A glutamate sits on a loop of this target, its negative charge right beside a greasy patch of isoleucines. The target is a bacterial protein containing a dinitrogenase iron-molybdenum cofactor biosynthesis domain, and the binder was a 76-residue helical minibinder. All structures and binding effects here were computed, not measured, and may be mistaken.

Target sequence: MDKIALIRIAVPTNDEVNIFPKMLGMADKMFIYEINEVQIKLIEKRNNPYAKTQQHLKTLDVYELLHDCEIIISAHIGKKGIQRLQERGVKLMYKKGNIQKALQDIL

Starting binder: NMSEAQLKRRLRQVQGALRDLFIERVDLRKEIRDNAGTMSGGKRAAIEARIQQIREQSVVLDEEKQDLYRQLALFQ

Backbone model:
């Protein structure tokens, strides 16, 4: 049972309950989850230092913030951001609404 | 021994592989759920076999990922 693969998923949020409804880079926080087939565990509430600045337009800065994640879930991601993150091997999943429900749907 | 740059490159490759396997498993489970009443037993068995392969491959990749993190920590 100690042979369970874990995936790290980043979820942008301001209210800590819902996926941030606007552009990924504008969210105040990134919640980092570790997920396997049976459980979802929040491992970190990571601040986004770029949320209130023009730097949220630089997707490489967001990637550096989330370098340890395999997947990002977001309601919206800018076109340039999508392409640059995909070039670096990060998968983007479009979901909105409640964080817990969105994560349960991908178990 | 791998350099820090080589370790980071390998980590990205491992993360990509884990991501792709995770997504394939999500899609396969969705297929079972969406077709539970109409799917043949043979097709269901093939999907379950692929899911099991994904589990096994993912464990190996995750073990490598953790080892890469341990090695990278030495460059702190």
């Amino acid at each position: 049972m100690d042979k369970i693969a874990l995936i790290r998923i980043a979820v942008p949020t301001n209210d800590e309950v819902n996926i941030f409804p606007k552009m990924l880079g504008m969210a105040d926080k990134m919640f980092i989850y570790e997920i396997n087939e049976v459980q979802i565990k929040l491992i970190e509430k990571r601040n986004n230092p770029y949320a209130k600045t023009q730097q949220h337009l630089k997707t490489l800065d967001v990637y550096e913030l989330l370098h340890d994640c395999e997947i990002i879930i977001s309601a919206h991601i800018g076109k340039k951001g999508i392409q640059r993150l995909q070039e670096r091997g990060v998968k983007l999943m479009y979901k909105k609404g409640n964080i817990q429900k969105a994560l349960q749907d991908i178990l | 021994n791998m350099s820090e740059a080589q370790l980071k490159r390998r980590l990205r490759q491992v993360q990509g592989a884990l991501r792709d396997l995770f997504i394939e498993r999500v899609d396969l489970r969705k297929e079972i759920r969406d077709n539970a009443g109409t799917m043949s037993g043979g097709k269901r068995a093939a999907i379950e076999a692929r899911i099991q392969q994904i589990r096994e491959q993912s464990v190996v990749l995750d073990e490598e990922k953790q080892d890469l993190y341990r090695q990278l920590a030495l460059f702190q």

That glutamate is the target's E70. In the starting model it met Q15 and R19 from the binder's first helix and K65 from its second. The binder's F22 lay against the target's I7, I9, I35, I71 and I106, while the binder's R25, R29 and R55 formed salt bridges with another target glutamate, E37. Each mutant was built on the baseline, the best design up to that point, and compared with it.

The first mutant combined R19Q, R29L and R55A, and it scored below the baseline. Glutamine at 19 kept a hydrogen bond to the backbone of the target's G89 and added one to that of E70, but no longer rested on G89 or V90. Leucine at 29 touched the target's E37 without offering a charge, and alanine at 55 lost it altogether. Giving up those salt bridges was a plausible cause, although the swaps were not separated.

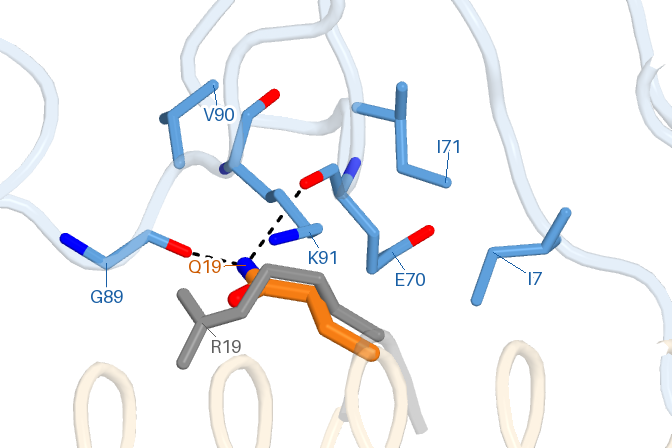
R19Q near the target's E70, G89 and K91, with the old side chain in gray, the new one in orange and target residues in blue. Throughout, dashed lines are the polar contacts of just the one model drawn; the text goes by what most predictions agree on, which may be fewer bonds.

With L18E, S58K and D62N, the binder scored about level with the baseline, which stayed in place. On the second helix, K58 reached the target's E37 and N62 hydrogen-bonded to the backbone of its K3. However, E18 put a negative charge near the target's E70, which lost its bonds to the binder's Q15 and K65. Gains and losses may have cancelled.

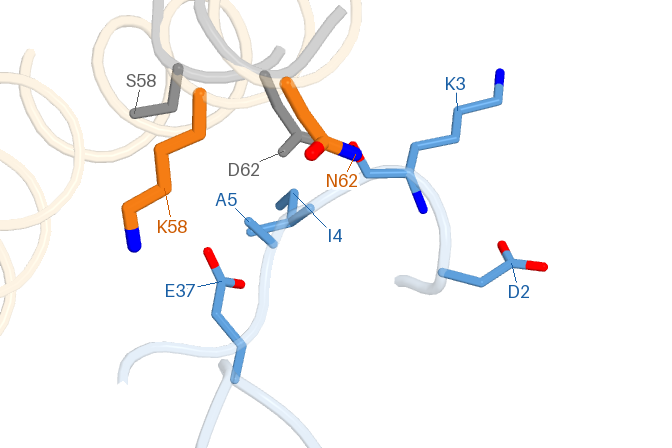
D62N and S58K near the target's K3, A5 and E37, with the old binder laid onto the new pose.

R19M together with R25W was predicted to bind far more weakly. The model could not place this binder reliably, so there were no new contacts to read. Methionine lacks the polar tip with which R19 had bonded to the target's G89, and tryptophan cannot replace R25's salt bridge to the target's E37.

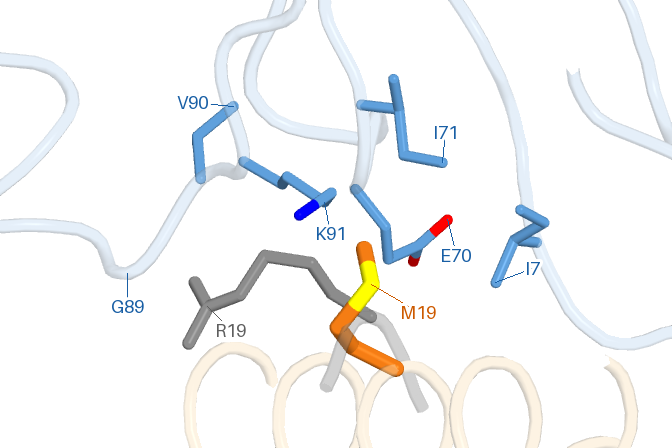
R19M among the target's E70, I71, G89 and K91.

A mutant carrying L18Y and V26T scored below the baseline. Where leucine had only grazed the target's I7, tyrosine spread over A5, L6, I7 and E70 and bonded to the L6 backbone. Yet the binder's Q15 lost its hydrogen bond to E70, and T26 set a polar hydroxyl against the target's hydrophobic I106. More contact did not add up to a better design.

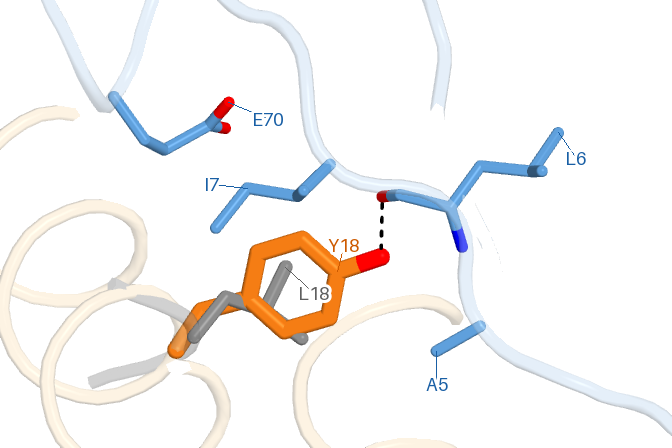
L18Y beside the target's A5, L6, I7 and E70.

Next came R19K, F22L and V59I, which scored far below the baseline and yielded no trustworthy pose. Each swap looked conservative, but lysine lacks arginine's flat, multi-donor tip, and leucine lacks the broad ring that F22 had laid across the target's isoleucines. Isoleucine also added bulk where V59 had met the target's K3. Which mattered most remained unclear.

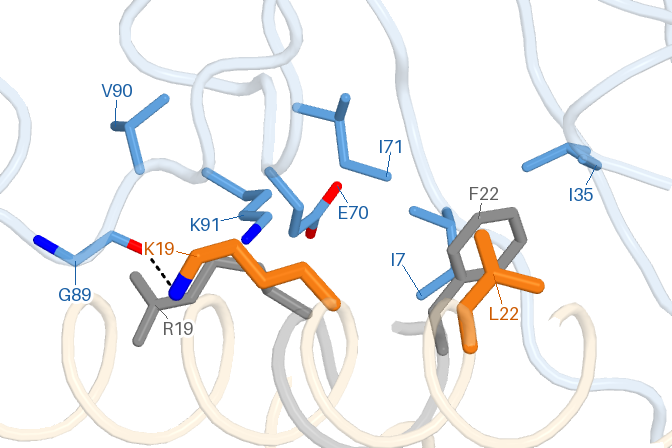
R19K and F22L with the target's I7, I35, E70, I71 and K91.

L18F, F22H and I23V left predicted binding roughly unchanged, and were not kept. Histidine at 22 covered less of the patch, retaining the target's I7 and I35, but hydrogen-bonded to the backbone of I106. F18 lay across the target's A5 to I7 and E70, while V23 slipped off its K91. A flat ring at 22, perhaps helped by the new ring at 18, seemed to be enough.

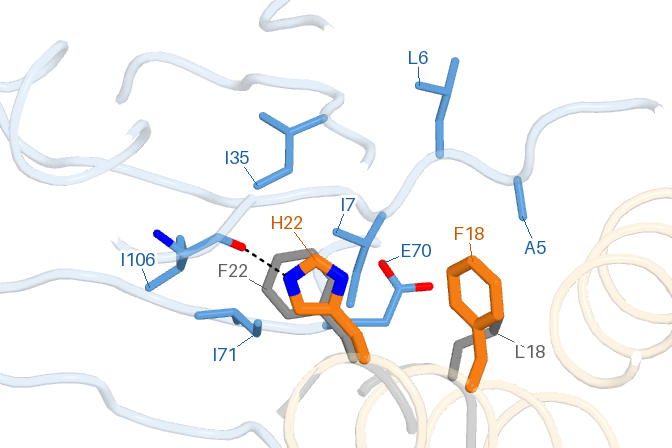
F22H and L18F against the target's L6, I7, I35, E70 and I106.

The combination of Q15E, R25Y and R29H was predicted to bind far more weakly, and its position on the target was uncertain. In the baseline, Q15 had hydrogen-bonded to the target's E70, which a glutamate would tend to repel. The other swaps removed positive charges from beside the target's E37, so both acidic spots probably suffered.

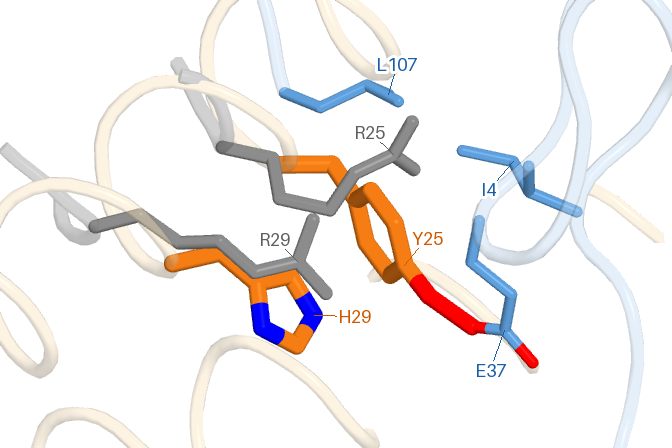
R25Y and R29H near the target's I4, E37 and L107.

R29K, R33K and Q66K scored above the baseline, and all were carried forward. K29 preserved the salt bridge to the target's E37. R33 had only brushed the target's D105 and L107, and neither K33 nor K66 made lasting contact. A new salt bridge appeared between the binder's E63 and the target's K3, but the contacts did not show which swap brought the gain.

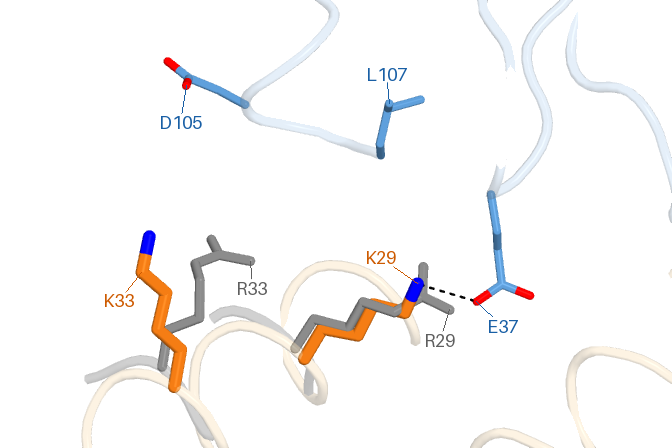
R29K and R33K near the target's E37, D105 and L107.

On this new baseline, Q15N with S58A scored far below it. Glutamine at 15 had hydrogen-bonded to both the target's E70 and its H67 backbone, whereas asparagine, one carbon shorter, hardly reached E70. The binder's K29 also lost its salt bridge to the target's E37. Position 58 only skimmed the target's A5 before and after, making the shortened amide the likelier cause.

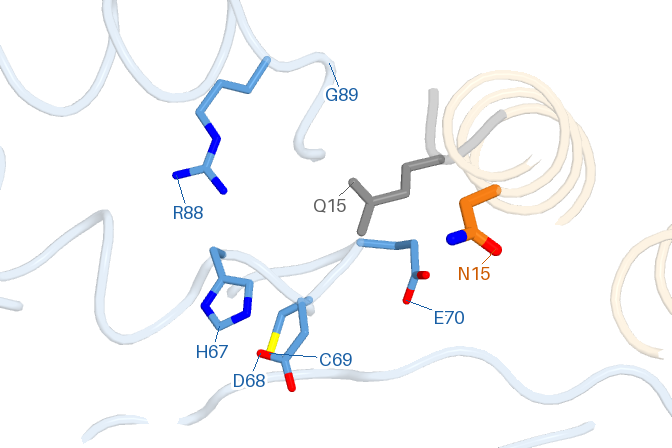
Q15N beside the target's H67, D68, C69 and E70.

Weaker binding was predicted for the mutant with R12Y, Q15K and V26E. Tyrosine at 12 leaned on the target's R88 as arginine had. Lysine at 15 bonded to the backbone of the target's H67 and C69, but lacked glutamine's hydrogen bond to E70. E26 traded a hydrophobic contact with the target's I106 for a negative charge close to E37, a probable source of repulsion.

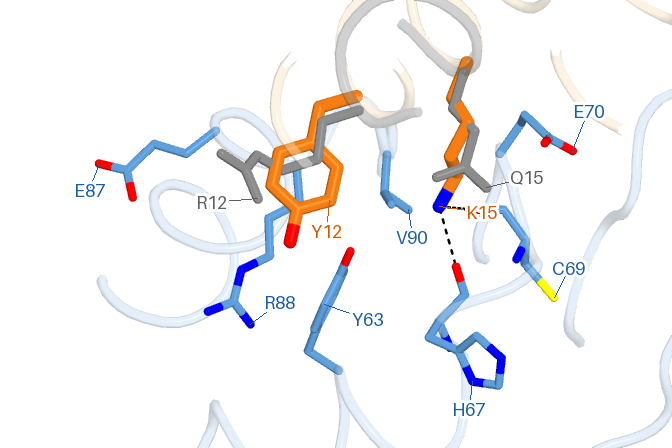
Q15K and R12Y near the target's H67, C69, E70 and R88.

The pair K30A and I32M scored about the same as the baseline and was set aside. Neither position on the first helix held on to the target, with either the old or the new side chain, so there was little at the interface to gain or lose.

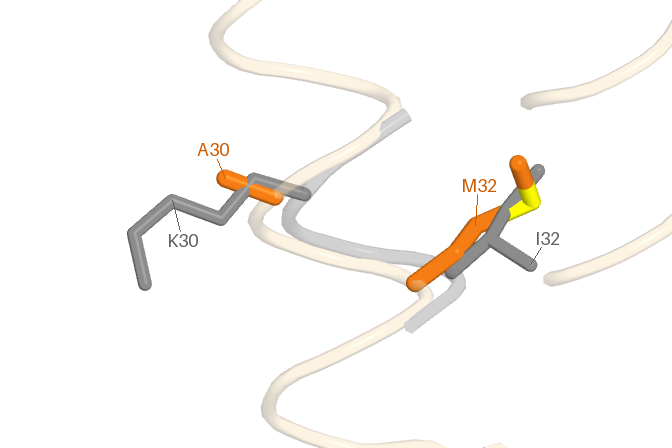
K30A and I32M, with no target residue close enough to be drawn.

Swapping in R55H and Y69F gave a mutant that scored below the baseline. F69 settled against the target's H67 and D68, and H55 still hydrogen-bonded to its E37. But histidine is mostly uncharged, and the salt bridge at 55 disappeared along with those from the binder's R25 and K29. The loss of charge pairing around E37 probably outweighed the extra packing.

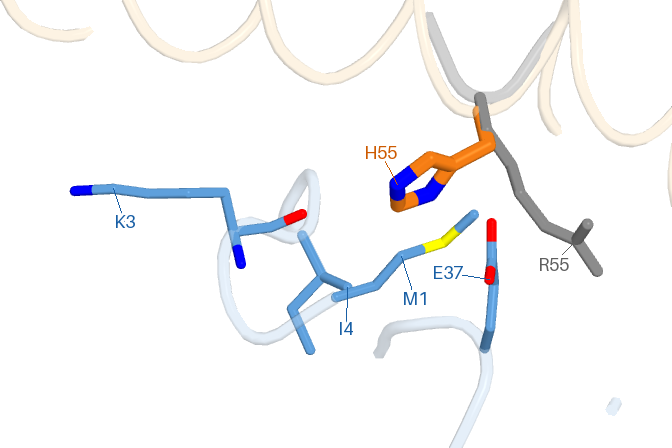
R55H beside the target's M1, K3, I4 and E37.

Q15F plus S58V was predicted to bind far more weakly, with no dependable pose to inspect. Phenylalanine's ring could supply none of the hydrogen bonds that Q15 had made to the target's H67 backbone and E70. That was the more obvious chemical loss, though a branched valine near the target's A5 may have contributed.

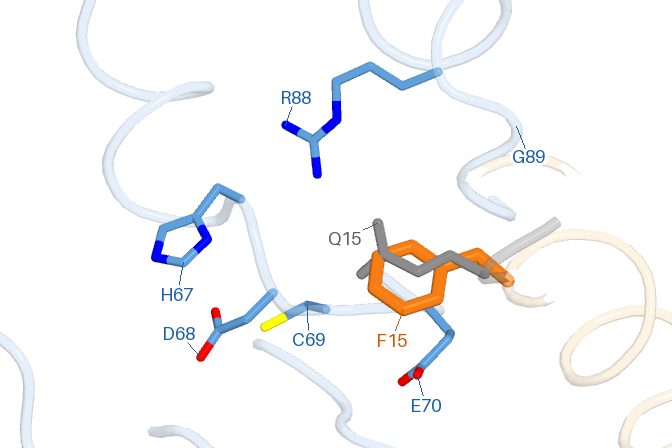
Q15F next to the target's H67, D68, C69 and E70.

The mutant with R19G and K30A scored far above the baseline and replaced it. Glycine gave up arginine's contacts with the target's G89 and came only lightly against E70, I71 and K91. Its neighbours gained instead: the binder's D20 formed a salt bridge with the target's K91, and Q15 added a hydrogen bond to the target's D68 backbone.

A30 made no lasting contact, and K30A had appeared in a neutral mutant, which pointed to R19G as the likely driver. Glycine usually destabilizes a helix, but here removing the side chain may have let the helix sit closer. Glutamine, methionine and lysine had all kept bulk at this spot while giving up arginine's particular tip.

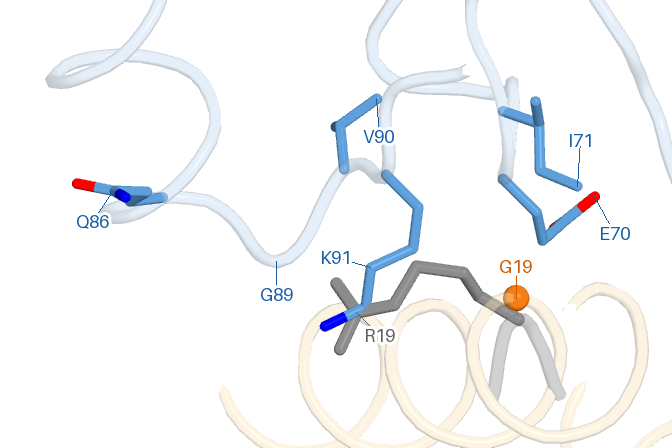
R19G facing the target's E70, I71, G89 and K91.

Q15R, G19A and E56L together scored below this new baseline. R15 formed a salt bridge with the target's E70 and bonded to the backbone from H67 to C69. A19 pressed on the target's E70, I71 and K91, while L56 stayed clear of the target. The binder's L18 lost contact with the target's I7, so the added bulk may have nudged the helix, but these otherwise favorable contacts did not explain the drop.

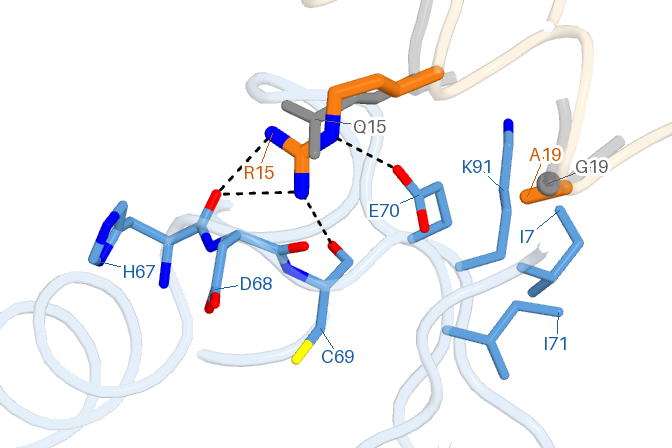
Q15R and G19A with the target's H67, D68, E70, I71 and K91.

For F22T with K65P, much weaker binding was predicted. Threonine kept only the target's I7 and I71, letting go of I9, I35 and I106. Proline removed the salt bridge from 65 to the target's E70 and probably distorted the second helix. The binder's Q15 also lost its hold on the target's E70 and D68. Either swap could have been costly.

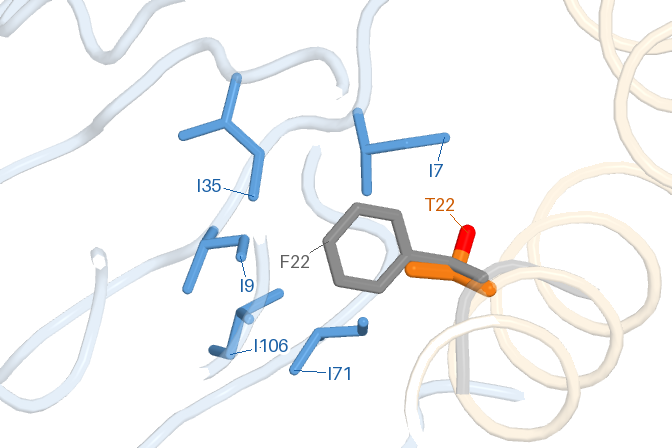
F22T at the target's I7, I9, I35, I71 and I106.

R25K, R55K and E56R scored on a par with the baseline, so it was retained. Both lysines formed salt bridges with the target's E37, and R56 found no steady partner. The binder's K29 lost a hydrogen bond to the target's L107 backbone at no evident cost. Around E37, positive charge seemed to matter more than which side chain carried it.

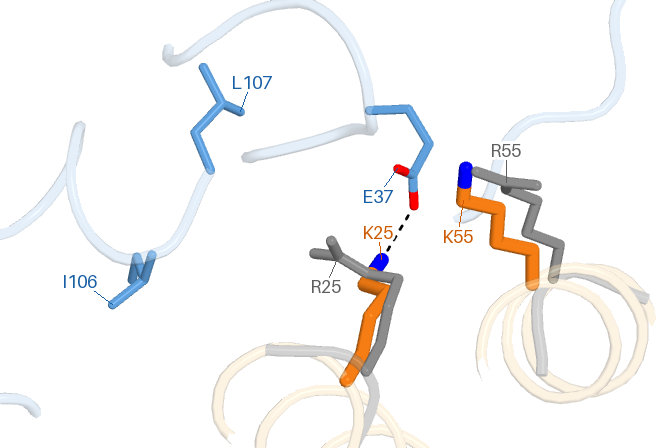
R25K and R55K near the target's E37, I106 and L107.

The best design overall was therefore the one that added R19G and K30A to R29K, R33K and Q66K. It was predicted to bind far more tightly than the starting binder, and its interface was modelled with confidence.

Final binder: NMSEAQLKRRLRQVQGALGDLFIERVDLKAEIKDNAGTMSGGKRAAIEARIQQIREQSVVLDEEKKDLYRQLALFQ

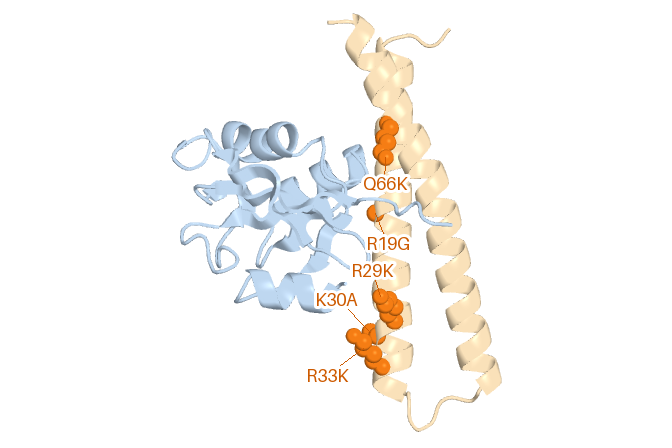
The whole final complex, with the target in pale blue, the binder in pale orange and side chains that differ from the start as orange spheres.

Since every mutant carried several swaps, the lessons for individual positions are inferences. At the target's E70 loop, the predictions favor glutamine at binder position 15, long enough to bond to both E70 and the nearby backbone, with K65 supplying a positive charge. They favor glycine at 19, alongside D20 paired with the target's K91. On the isoleucine patch they favor a flat ring at 22, with phenylalanine covering the most, and hydrophobic V26 against the target's I106. Around the target's E37 they favor arginine or lysine at 25, 29 and 55.

The predictions argue against replacing Q15, putting a side chain back at 19, or using a non-aromatic residue at 22. They also disfavor polar or acidic residues at 26, neutral replacements for the charges around the target's E37, and proline at 65. Extra contacts alone were a poor guide: the largest predicted gain came in a mutant that took a side chain out of the interface.